Student: The binder is a nanobody, and its target is adenylosuccinate lyase, possibly just one domain.

Target: MPPPRTLSPGWGPRTARAAAALATNELRVAYALHPVRLLTELRAPEAVPALITTLRRRLRPHDPYRRVALACVEGLGELGDPRAEPVLGDALAHPALAEAAVRALARIPRPR

Starting nanobody: EVQLVESGGGLVQAGGSLRLSCVASGISIRNIAMAWYRQPPGNERDWVATIIQSRTYYADSVKGRFTVSRDNAKNTLYLQMNSLEPEDTATYYCWDILNNIWGQGTLVTVSS

In silico complex, binder last:
């Protein structure tokens, strides 16, 4: 009985690197939404750094990519890694992100 | 039936202090995410501070001068405002973030 196709062992690391490259590509931000969500699902080591980098850039004044920012906030909350705490704290200043940022911060372990 | 009622606003000279209160009824504020926002005259609401359990977050413009806290026995959220500046003039609102309930606001005026 072969395992489900979604559990193919060798594809995860390559897919995560590709998704991280797409999520952080400043020339193609409009395409970052699905890579951000995929990184969250894969929970690869690249996910937290890539989502932090992407979110920090989306918090710049007048950035138009609110859906990408929101996906980063939600993804960082699901991943639950303490490294995300500073950028999620910054997201509180953005009314469109504040509720998601609070939910995400509630999932992050208490900082030391 | 959930209500948040702010009080403690008023006229204060620059360099002065005020403590705002936000009394909750119909819901316990224990361990929930709450925030303070402010709306300067003629401007949009700005985030001031957030409290999640024991963790607190502050906007850069108020960091070191304002302190958010809560008293679970009185079901009350506080905002201690020190070293007030004319730029702090605003109507201050408390917000139950996850239930999306706002108070009515309390006006703080800081004169030169």
């Amino acid at each position: 009985m072969p395992p489900p196709r979604t559990l193919s062992p060798g594809w995860g690391p390559r897919t995560a690197r590709a998704a991280a490259a797409l999520a952080t590509n400043e020339l193609r931000v409009a395409y970052a939404l699905h890579p951000v969500r995929l990184l969250t699902e894969l929970r690869a080591p690249e996910a937290v750094p890539a989502l932090i980098t992407t979110l920090r850039r989306r918090l710049r004044p007048h950035d138009p990519y609110r859906r990408v920012a929101l996906a980063c906030v939600e993804g960082l909350g699901e991943l639950g890694d303490p490294r995300a705490e500073p950028v999620l704290g910054d997201a509180l200043a953005h009314p469109a992100l504040a509720e998601a940022a609070v939910r995400a911060l509630a999932r992050i372990p208490r900082p030391r | 039936e959930v209500q948040l009622v702010e009080s403690g606003g008023g006229l204060v000279q620059a360099g002065g202090s005020l403590r705002l209160s936000c009394v909750a009824s119909g819901i316990s504020i224990r361990n929930i995410a709450m925030a303070w926002y402010r709306q300067p005259p003629g401007n949009e609401r700005d985030w001031v501070a957030t409290i999640i359990q024991s963790r607190t977050y502050y906007a850069d413009s108020v960091k070191g001068r304002f302190t958010v806290s809560r008293d679970n026995a009185k079901n009350t959220l506080y905002l201690q405002m020190n070293s007030l500046e004319p730029e702090d003039t605003a109507t201050y609102y408390c917000w139950d973030i996850l239930n999306n309930i706002w108070g009515q606001g309390t006006l703080v005026t800081v004169s030169s």

How does it sit?

Tutor: All structures and binding effects here are computed, not measured. Numbering runs sequentially along each chain. The site is mostly helical. The binder's A33, I52, I97 and L98 gather around target V102, while its W47, T50 and Y57 meet target L92, and its W95 rests on target A98. Binder S54, R55 and Y57 hydrogen-bond to the target's R110, L105 backbone and E85, respectively.

Student: Might the Y57→N variant be expected to bind more poorly?

Tutor: Yes, poorer binding is expected. Besides bonding to E85, this CDR2 tyrosine covers target G89, L92 and L105. Asparagine probably cannot span that patch, though its pose is too uncertain to tell.

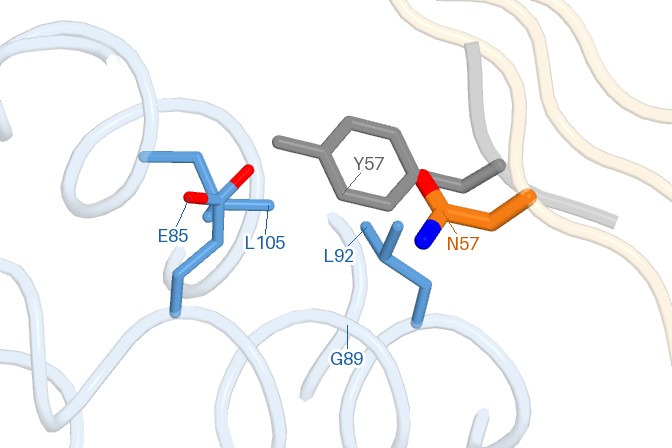
Y57→N beside target E85, G89, L92 and L105, with the old side chain gray, the new orange and the target blue. In every panel, a dashed line is a polar contact in that particular model; the text counts only contacts that most of the models share.

Student: Should T50→S be considered a downgrade from the parent, our best design so far?

Tutor: Yes, a predicted downgrade. Without threonine's methyl, this CDR2 residue only grazes target L92. Binder Y37 gains contacts and I52 shifts from target L105 to L92, apparently without compensating.

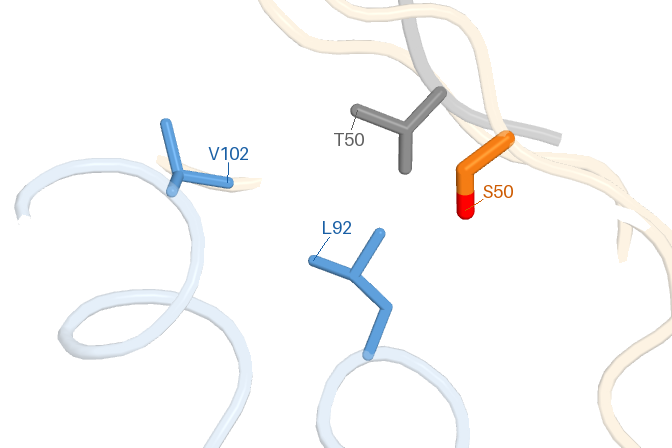
T50→S with target L92 and V102.

Student: Is binding preserved in Y57→S?

Tutor: No, it's predicted to drop. Serine keeps none of tyrosine's contacts, and the nanobody sits differently, suggesting that the ring helps position it.

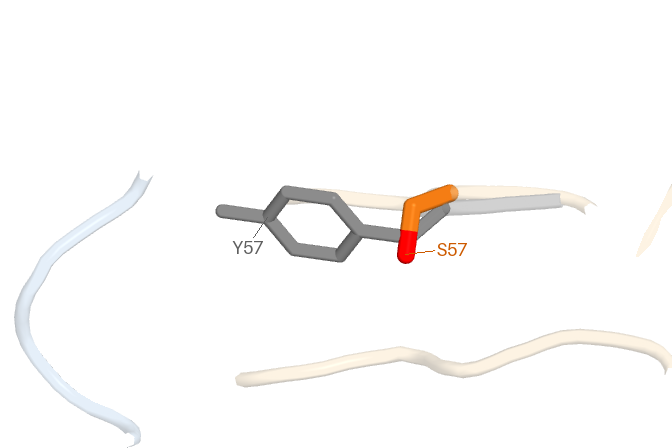
Y57→S, with the old binder overlaid on the new pose and no target residue near enough to draw.

Student: What is the expected affinity change for L98→N?

Tutor: A decrease. This CDR3 leucine lies against target V102 and R103, whereas polar asparagine finds no lasting partner. Nearby packing also rearranges, with binder A33 and I52 leaving V102 as T50 and W95 reach it.

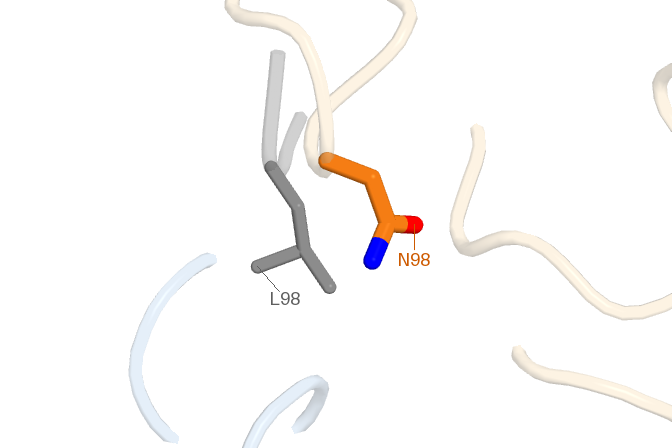
L98→N, with the old binder superimposed on the new pose and no target residue within drawing range.

Student: Evaluate R55→A: better binder, worse binder, or equivalent?

Tutor: A far worse binder, by prediction. Alanine cannot make the side-chain hydrogen bond that this CDR2 arginine offers the target's L105 backbone. That may explain it, but no reliable pose emerges.

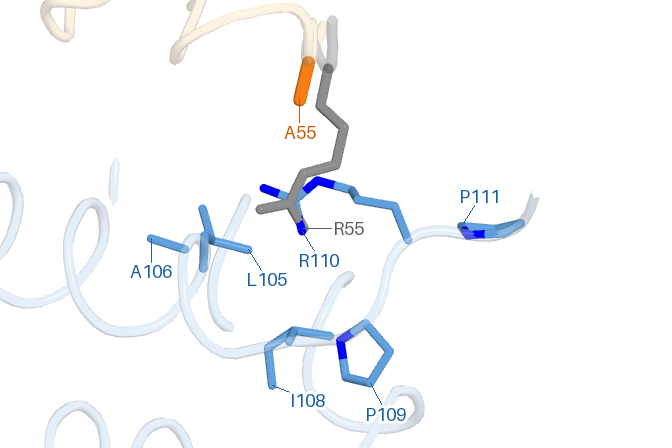
R55→A near target L105, A106, I108 and R110.

Student: Would R55→Q help or hurt the interaction?

Tutor: Hurt, in the model. Glutamine bonds to target E85 and R110 instead of the L105 backbone, and binder S54 loses its bond to R110. Hydrogen bonds here seem not to be interchangeable.

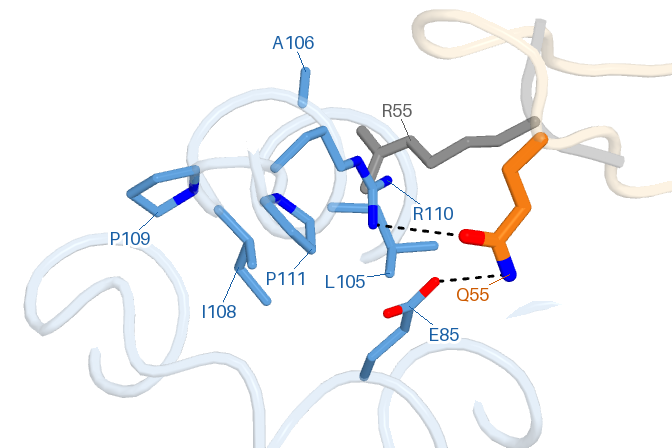
R55→Q among target E85, L105 and R110.

Student: Might R55→K be expected to bind more poorly?

Tutor: Yes, it should bind less well, and its placement is uncertain. Lysine keeps the charge, so arginine's reach and flat group of hydrogen-bond donors probably matter at the target backbone.

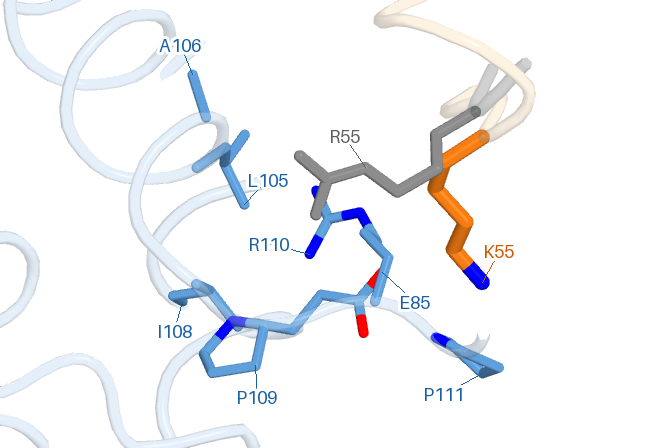
R55→K with target E85, L105, I108 and R110.

Student: Is I52→G a downgrade?

Tutor: Yes, a computed downgrade, with no dependable pose. Glycine removes the side chain touching target V102 and L105, and may also loosen CDR2.

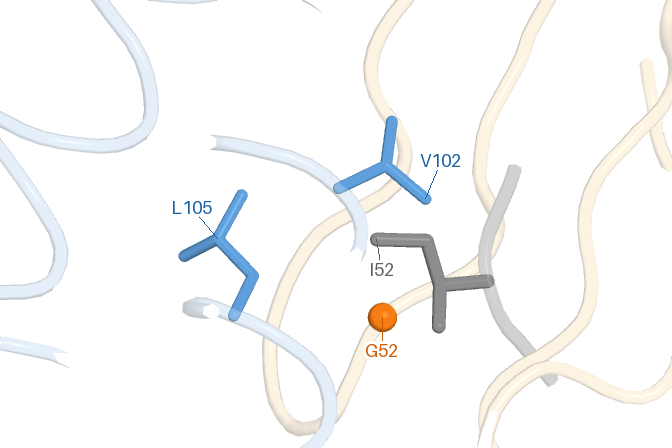
I52→G opposite target V102 and L105.

Student: Is binding preserved in I52→V?

Tutor: Yes, essentially preserved in the prediction. Valine still touches target V102, although the L105 contact and binder S54's bond to target R110 disappear. Covering V102 may be what counts more. The parent stays unchanged.

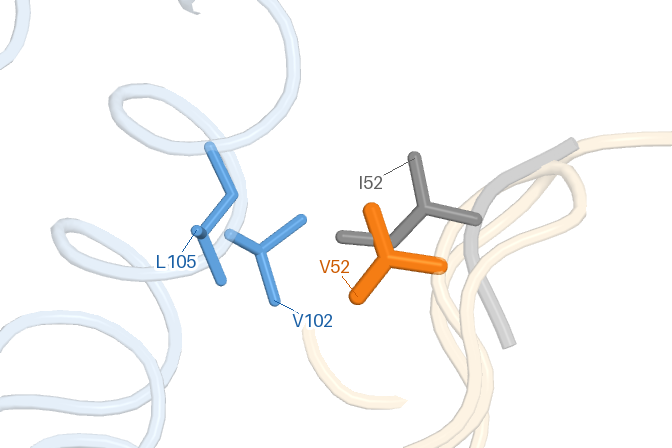
I52→V alongside target V102 and L105.

Student: What affinity change is expected for L98→H?

Tutor: A decrease. Histidine loses leucine's hold on target V102 and R103. Like asparagine, it may be too polar for valine and the hydrocarbon stem of arginine.

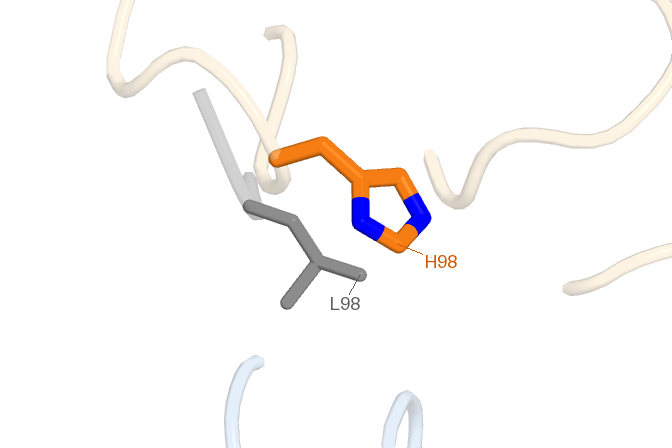
L98→H, with the old binder laid over the new pose and no target residue close enough to show.

Student: Evaluate Y57→I: better, worse, or equivalent?

Tutor: Far worse, as modelled, and the pose is unresolved. Isoleucine is hydrophobic but lacks tyrosine's flat ring and hydroxyl, so greasiness alone seems insufficient over target L92 and L105.

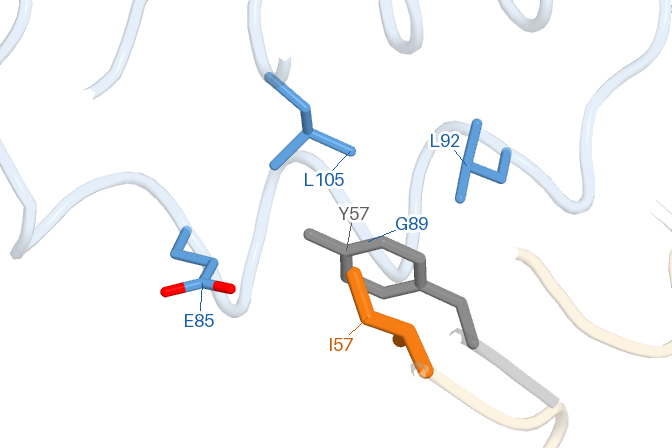
Y57→I near target E85, G89, L92 and L105.

Student: Would L98→F help or hurt?

Tutor: It's predicted to help. Phenylalanine retains target V102 and R103 and adds E99. Its broad nonpolar ring plausibly covers both the valine and the stems of those charged residues. This variant becomes the parent.

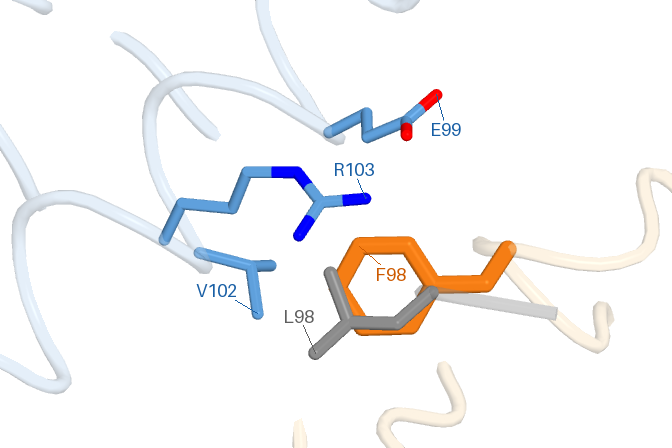
L98→F with target E99, V102 and R103.

Student: Might I52→Y be expected to bind more poorly?

Tutor: No; it should bind far better. Tyrosine keeps target V102 and trades L105 for A106. Binder R55 also gains A106, and binder W95 gains target P95, although Y57 loses target E85. The larger ring may seat the nanobody more snugly along the helix. The parent now carries both Y52 and F98.

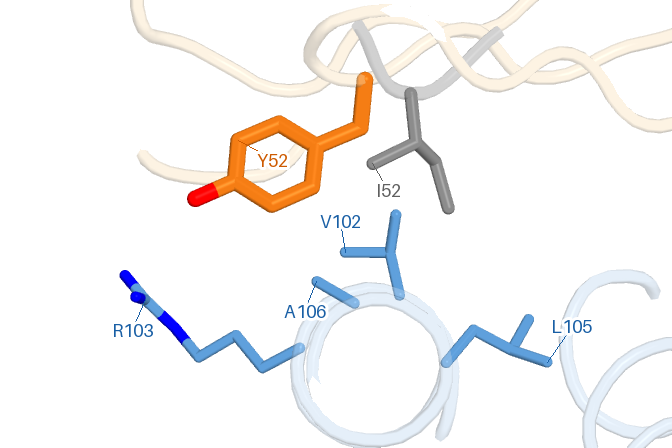
I52→Y with target V102, R103, L105 and A106.

Student: Should F98→S count as a downgrade?

Tutor: Yes, a large predicted downgrade. Where phenylalanine spans target E99, V102 and R103, serine only brushes E99. This again suggests a need for nonpolar bulk.

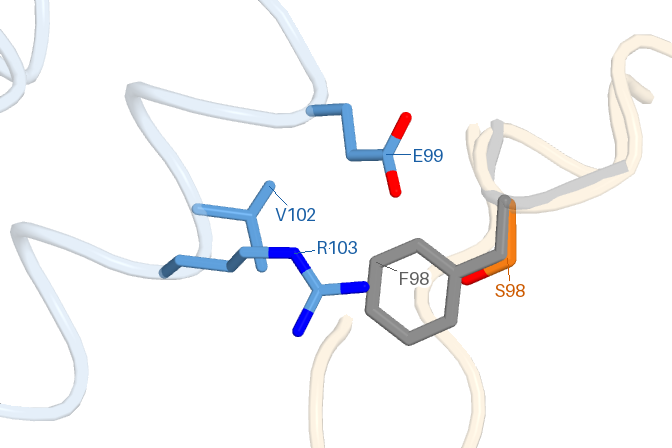
F98→S facing target E99, V102 and R103.

Student: Is binding preserved in Y57→V?

Tutor: No, it's sharply reduced in the model. Valine keeps target L92 but loses L105. Binder Y52 picks up L105, while it and R55 both lose target A106. The parent already lacks the bond to target E85, so Y57's value probably lies largely in its ring.

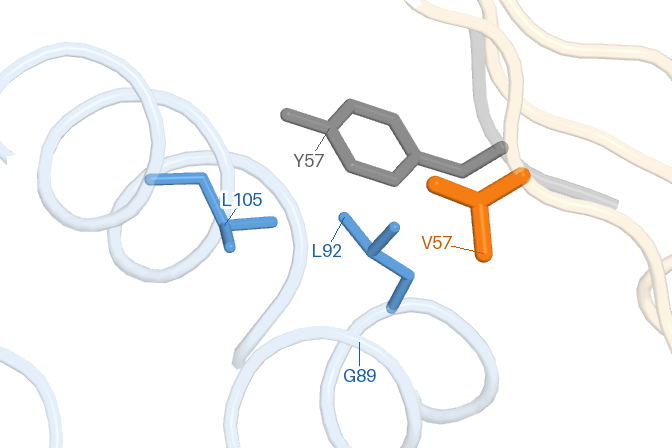
Y57→V beside target G89, L92 and L105.

Student: What is the expected affinity change for T50→N?

Tutor: A large decrease, with no trustworthy pose. Threonine nestles against target L92, where a polar amide would plausibly fit badly. Like serine, asparagine lacks the methyl.

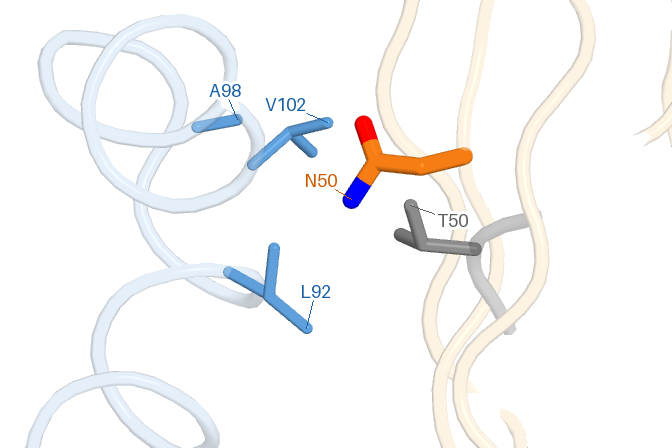
T50→N amid target L92, A98 and V102.

Student: Evaluate S54→T: better, worse, or equivalent?

Tutor: Equivalent, by prediction. In this parent, the CDR2 serine has no persistent target contact, and threonine makes none either. The swap is not carried forward.

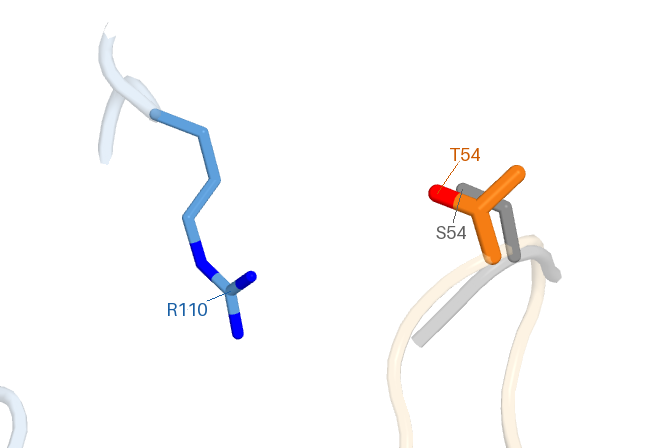
S54→T near target R110.

Student: Which design comes out best overall?

Tutor: The one with I52→Y + L98→F, which has a confidently modelled interface and is predicted to bind far better than the start.

Final nanobody: EVQLVESGGGLVQAGGSLRLSCVASGISIRNIAMAWYRQPPGNERDWVATIYQSRTYYADSVKGRFTVSRDNAKNTLYLQMNSLEPEDTATYYCWDIFNNIWGQGTLVTVSS

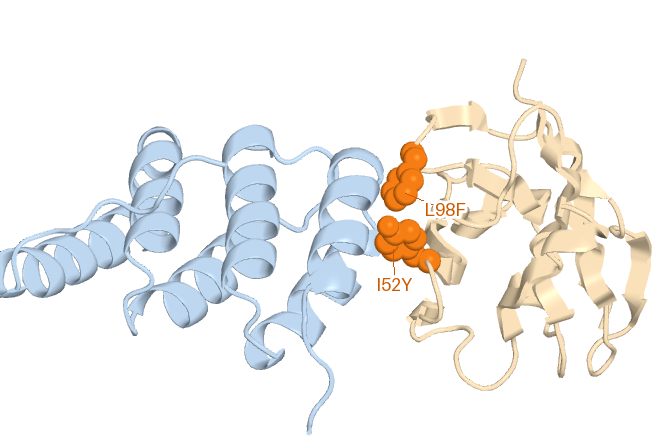
The final complex, with the target pale blue, the binder pale orange and the I52→Y + L98→F side chains as orange spheres.

Student: What does this target want from a binder?

Tutor: The predictions favor broad, largely nonpolar cover of its helices. Around target V102, that means aromatic rings: binder Y52 reaching toward A106, and F98 lying across E99 and R103. For target L92, they favor binder T50's compact, methyl-bearing side chain and Y57's ring, which also covers L105. At binder position 55 they favor arginine, which in the final design bonds to the backbone of target L105 and I108, despite the like charge of target R110 nearby.

The binder's A33, Y37, W47, W95 and I97 complete the interface, but no swap tests their preferences. Binder position 54 appears to accept serine or threonine. The predictions argue against glycine at binder position 52, small or polar residues at 98, serine or asparagine at 50, nonaromatic residues at 57, and replacing R55, even with lysine.